Engineer: Which surface does this minibinder cover? The target is an Hpt domain-containing protein from Alphaproteobacteria.

Target: MTSESTWDESIVLDVAHLDGYTGGDTELAREVLKIFIDNAPSYLADLGDADCQSWRSSAHKLKGAARGIGAWRLARAAERAEFLGEPAANDDRRVAILKEMSARLEQLKERIQSF

Starting binder, 80 residues: GKKRKLKIIKKGKKELKKAKSKEEIVKVVKKVDEKVDDEIVEDMYKIAEYAKNQDVNFENLKDFMIFLMDVAIKNVEKKL

The predicted pose of the binder on its target:
């Protein structure tokens, strides 16, 4: 079993991390967050529709995006999805992690609305 | 046109996947930004140029740039 990343899973959005990518440019940060929120739901839907062979790469895309904006809580869920590897479409673990990722994405959307 | 823009951005995504350093990421994104007029690619260049001088994880930056390029591709595809 691969070890999990050291990210603090309790952090919905790490603004200091995002600042490291945007240099304190608030307008750029807002644009990046908007890009993520506008597209993350479709990426999550794509993950839900993935066959076993495409599951890992689909989860990796969401993990990479969440890490980019400092959304450690969502990133950890995406990492756990990635660790499932190539689960069959009827694997109950897929249903569970998709539900968790959806819940964490909603938390992130609420946090971004106050940004 | 839109088909040429899409071809350029898709090639950039393939090159990003092969990048082995932050400097290579910046080179790829800069090249795409010079050839296309796209708001996401412009944002990618700003981020990559700033981030290369920061203590940020290379694989995280690479994965994030690939995500942004993929969104740029999807946006162009929606307009075709």

Analyst: A mostly helical face, where the target's Y21, L28, V32, I35, F36 and Y43 offer hydrophobic surface, bordered by charged E31, D46, K61 and R67. Binder helices 3 and 4 lie across it. All structures here, and all verdicts on binding, are computed rather than measured.

Engineer: What does I47→L do in binder helix 3?

Analyst: Predicted affinity holds steady, so the starting design remains the baseline. Leucine keeps isoleucine's contacts with the target's Y21 and L28 and adds T22 and V32. Either aliphatic shape seems to suit this patch.

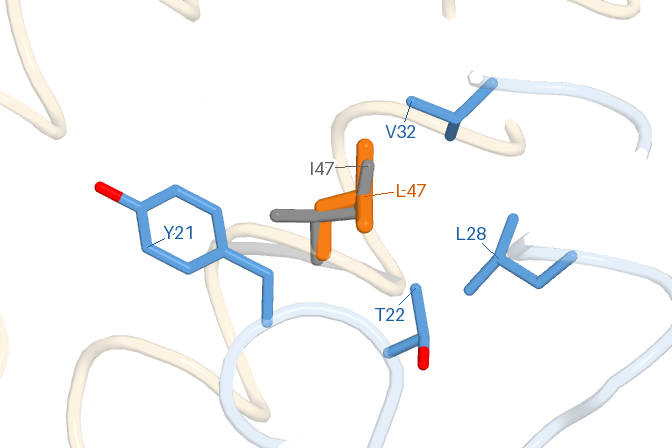
I47→L beside target Y21, T22, L28 and V32, with the old side chain gray, the new one orange and target residues blue. Each close-up shows one of several predicted models, with close polar atoms joined by dashes; some don't hold up in repeat predictions, and the text doesn't count them.

Engineer: And L68→Y + V71→F, in helix 4?

Analyst: This is a far poorer predicted binder. Tyrosine adds target V32 to leucine's contact with I35, while phenylalanine keeps valine's contacts with I35 and N39 but loses Y43. The rings may crowd the interface, though neither can be blamed individually.

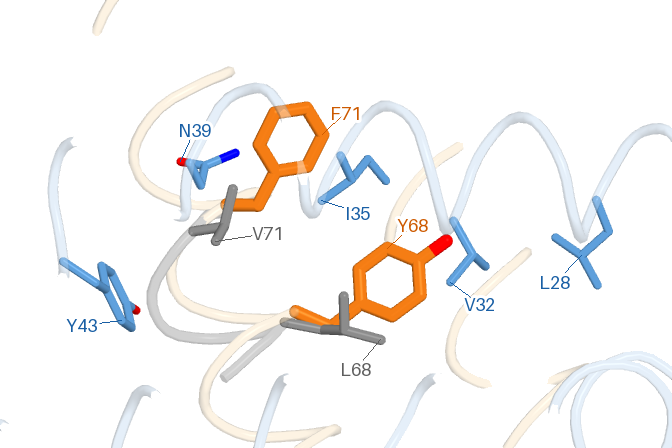
L68→Y + V71→F near target V32, I35, N39 and Y43.

Engineer: How about K46→G in helix 3?

Analyst: The modelled interface deteriorates. Lysine only grazes target L28, and glycine has no lasting contact. That small loss explains little, but glycine's flexibility may weaken the helix.

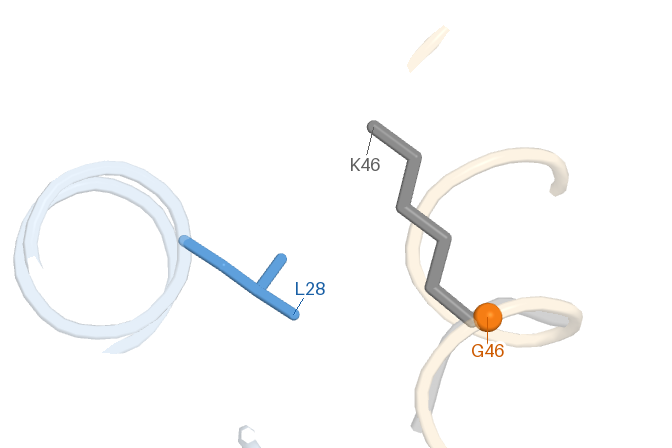
K46→G near target L28.

Engineer: What happens with I47→W?

Analyst: Predicted affinity falls. Tryptophan keeps target Y21 and reaches L18, T22 and V32, but gives up L28, and binder Y50 loses target G20. Since leucine is tolerated here, the large ring probably displaces the surrounding packing.

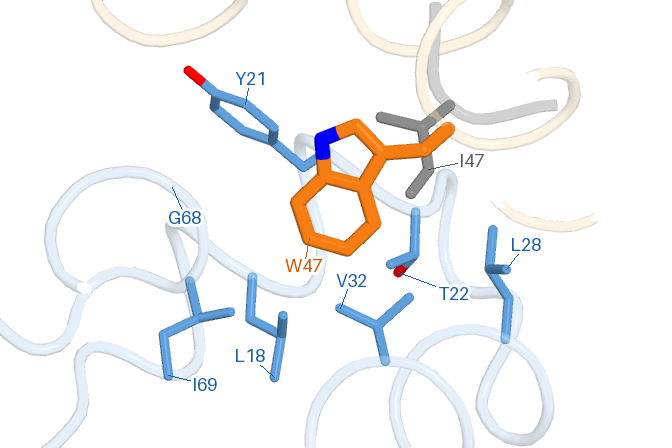
I47→W among target L18, Y21, T22, L28 and V32.

Engineer: And D63→L in helix 4?

Analyst: The design is about as likely to bind, by the model, and the baseline stays. Aspartate's hydrogen bond to target H60 and salt bridge with R67 give way to leucine packing against G64 and R67. Nonpolar contact may compensate for the lost polar bonds.

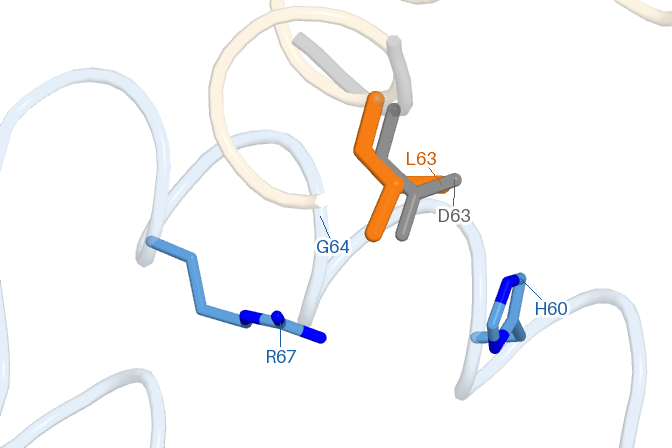
D63→L beside target H60, G64 and R67.

Engineer: What about L61→K, in the same helix?

Analyst: It is predicted to destabilize the complex. The backbone hydrogen bond to target Y21 survives, but the side-chain packing against it disappears. A charged lysine is probably a poor substitute for leucine beside that ring.

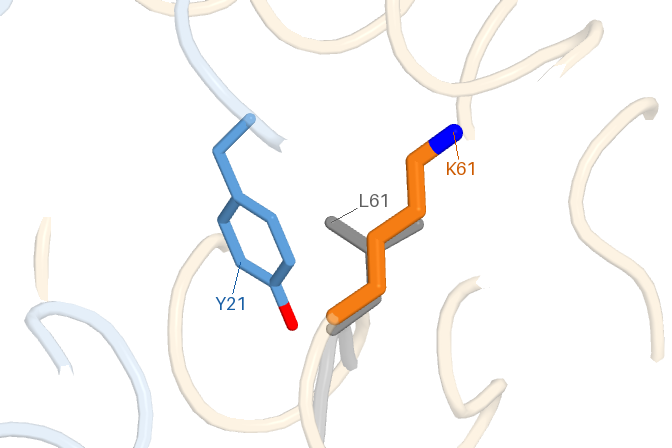
L61→K next to target Y21.

Engineer: How does K74→W fare, farther along helix 4?

Analyst: Predicted affinity falls sharply. Lysine lies against target Y43 and forms a salt bridge with D46, whereas tryptophan does neither and only brushes N39. Binder D70 also loses its hydrogen bond to Y43. Lysine's slender chain and charged tip seem well matched to this spot.

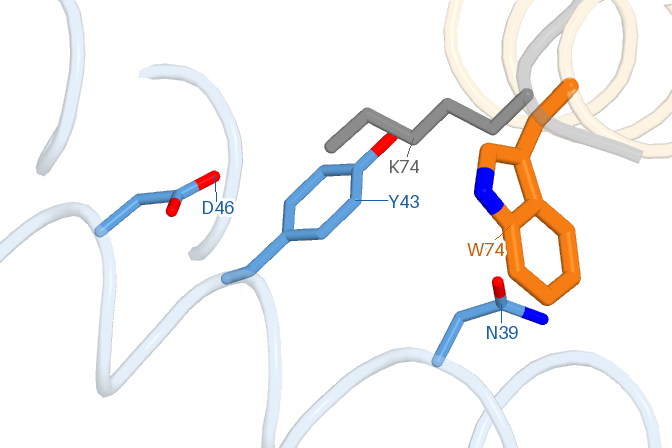
K74→W near target N39, Y43 and D46.

Engineer: And Q54→R, in the loop between helices 3 and 4?

Analyst: The modelled interface is about as good, so the baseline stands. Arginine rests against target G20, which glutamine hardly reaches, while binder N60 stops packing against target R67. The added charge finds no salt bridge.

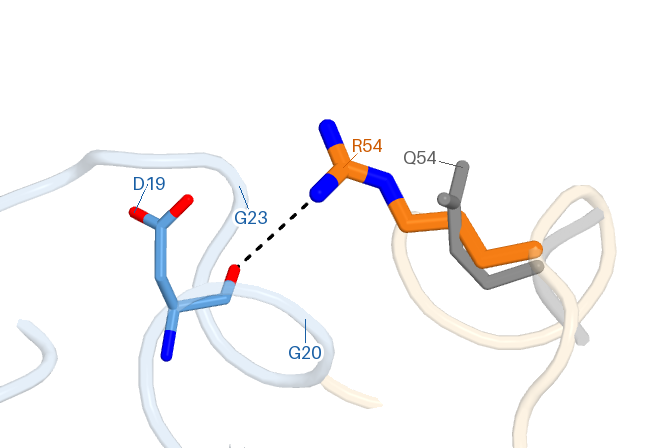
Q54→R near target D19, G20 and G23.

Engineer: What about Y50→Q + D70→K, in helices 3 and 4?

Analyst: The design is much less likely to bind, by the model. Tyrosine covers the target's G20, Y21 and G23, while glutamine touches T22 and G23. At binder position 70, lysine loses the hydrogen bond to target Y43 and brings positive charge near target K61. Lost aromatic packing and repulsion could both contribute.

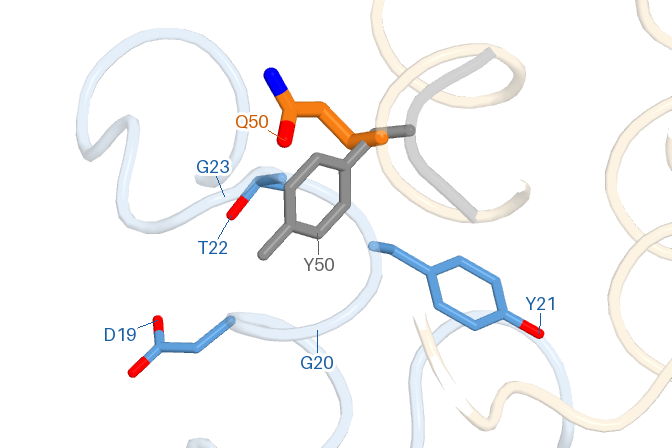
Y50→Q beside target G20, Y21, T22 and G23.

Engineer: And I47→L + F67→A?

Analyst: The modelled interface deteriorates badly. Leucine makes the same contacts as when it is introduced alone without harm, which points to F67→A in helix 4. Phenylalanine nestles against the target's F36, Y43 and A65. Alanine packs only against A65, and a new backbone hydrogen bond to Y43 apparently cannot replace the ring. Binder D70's bond to Y43 also disappears.

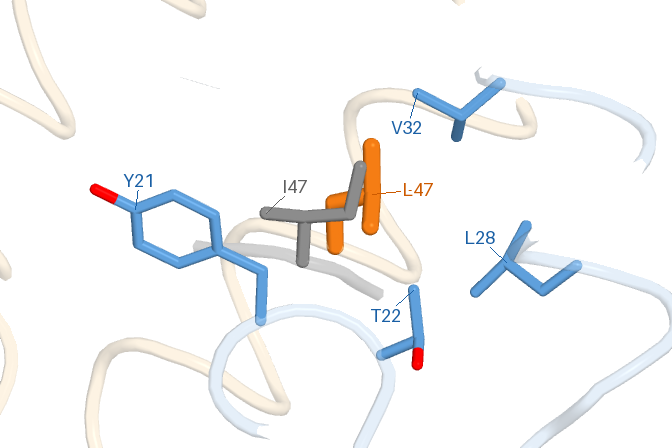
I47→L with target Y21, T22, L28 and V32.

Engineer: What does K74→F do?

Analyst: It gives a poorer predicted binder. Like tryptophan, phenylalanine merely skims target N39, forfeiting the Y43 packing and D46 salt bridge, and binder D70 again loses its hydrogen bond. Both results suggest that an aromatic ring cannot do this lysine's job.

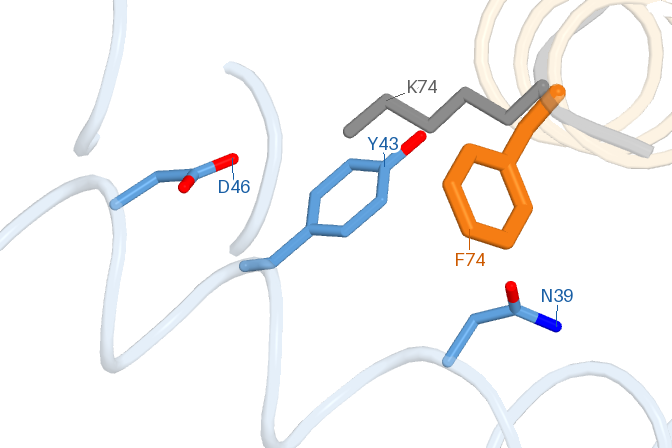
K74→F near target N39, Y43 and D46.

Engineer: How about I40→Q in helix 3?

Analyst: Predicted affinity is essentially unchanged, and the baseline is still the starting design. Glutamine settles against target I35, which isoleucine scarcely touches. This position seems peripheral enough to accept a polar side chain.

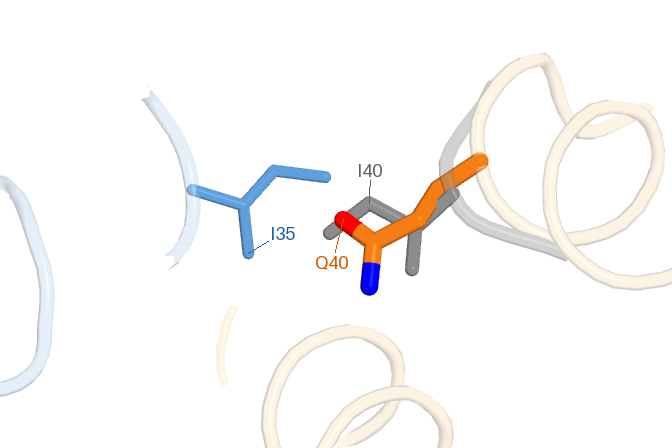
I40→Q beside target I35.

Engineer: And N60→E in helix 4?

Analyst: It is predicted to stabilize the complex, and this design becomes the baseline. Asparagine's hydrogen bond to target R67 is replaced by a salt bridge, with the packing retained. Glutamate's negative charge and longer reach probably suit the arginine better.

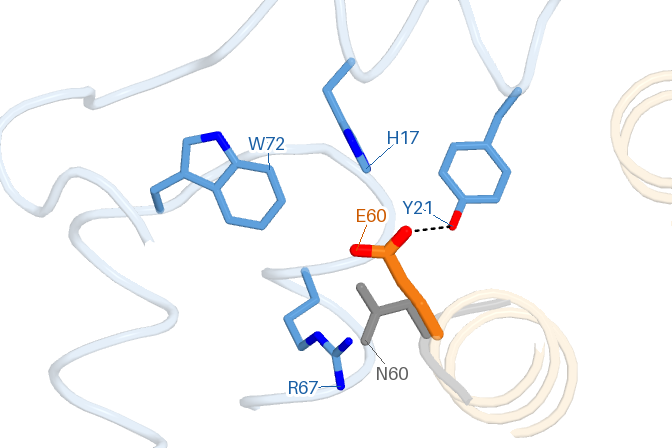
N60→E near target H17, Y21 and R67.

Engineer: What does A51→M do in helix 3?

Analyst: It makes a comparable predicted binder and is not carried forward. Alanine is at the fringe of target G20 and Y21, and methionine packs against Y21. However, binder L61 loses its packing against Y21 and binder Y50 leaves G20, so gains and losses may cancel.

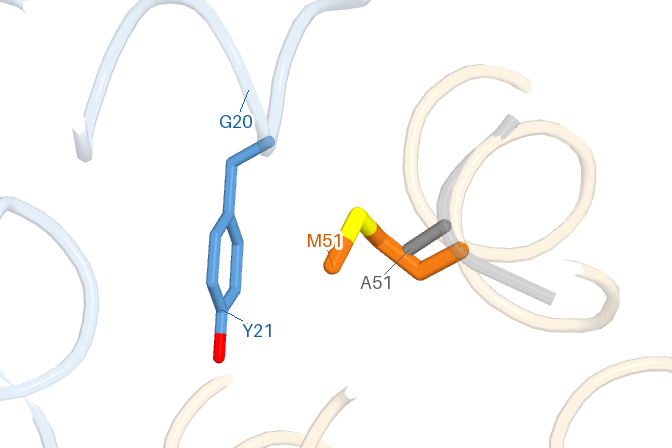
A51→M beside target G20 and Y21.

Engineer: And F64→M + F67→L, in helix 4?

Analyst: Predicted affinity falls steeply. Methionine keeps the target's Y21 and G68 but loses V32 and I69. Leucine retains F36, Y43 and A65, yet binder V71 and K74 both lose their packing against Y43, and the E60 salt bridge breaks. Smaller side chains may underfill the central interface, though their separate effects are unknown.

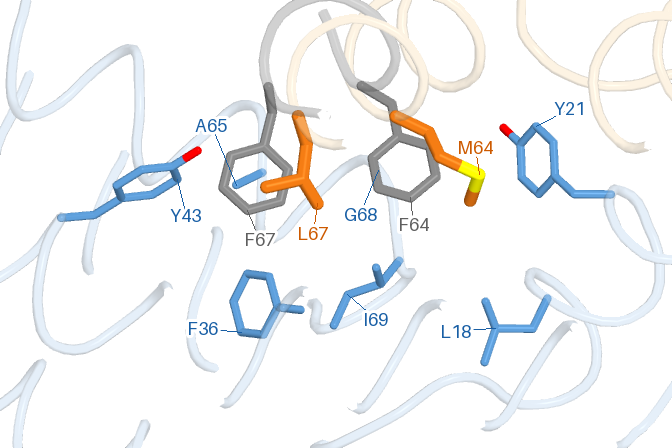
F64→M + F67→L among target Y21, F36, Y43, A65, G68 and I69.

Engineer: What about I47→L + Q54→N?

Analyst: The modelled interface improves, and both substitutions join E60 in the baseline. Leucine adds target V32 to Y21 and L28, while asparagine, like glutamine, hardly meets G20. Elsewhere, binder N57 and E60 gain hydrogen bonds to target R67 and H17, respectively, although binder L61 and L68 lose packing. The shorter side chain may help the loop settle, but I47→L alone is neutral on the earlier baseline and Q54→N never appears alone, so the credit cannot be assigned.

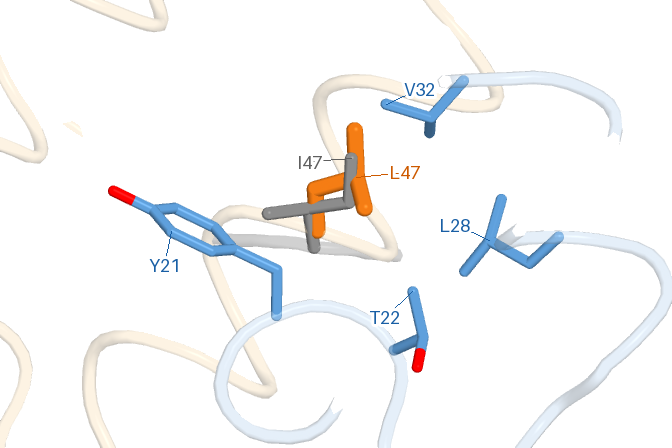
I47→L against target Y21, T22, L28 and V32.

Engineer: Which design is best overall?

Analyst: The one carrying I47→L + Q54→N + N60→E. It is a better predicted binder than the start, and its interface is modelled with confidence.

Final binder: GKKRKLKIIKKGKKELKKAKSKEEIVKVVKKVDEKVDDEIVEDMYKLAEYAKNNDVNFEELKDFMIFLMDVAIKNVEKKL

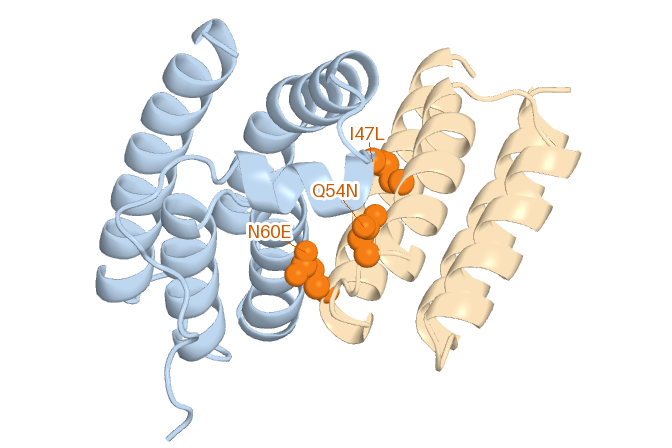
The whole final complex, with the target pale blue, the binder pale orange and the side chains that differ from the start as orange spheres.

Engineer: What does this target want from a binder?

Analyst: The predictions favor a hydrophobic center with matched charges around it. Binder F64 spans the target's Y21, V32 and I69, and binder F67 lies against F36, Y43 and A65. Keeping those rings is favored, along with binder Y50 over target Y21 and compact L68 and V71 near target I35, although this evidence comes from paired substitutions. Binder position 47 suits leucine or isoleucine, and 61 prefers leucine to lysine.

At the edges, the predictions favor glutamate at binder position 60 for target R67 and lysine at 74 for target Y43 and D46, probably supported by binder D70. Binder positions 40, 51, 54 and 63 tolerate the changes tried. The predictions argue against tryptophan at binder position 47, aromatics at 74, glycine at 46, and shrinking the central phenylalanines.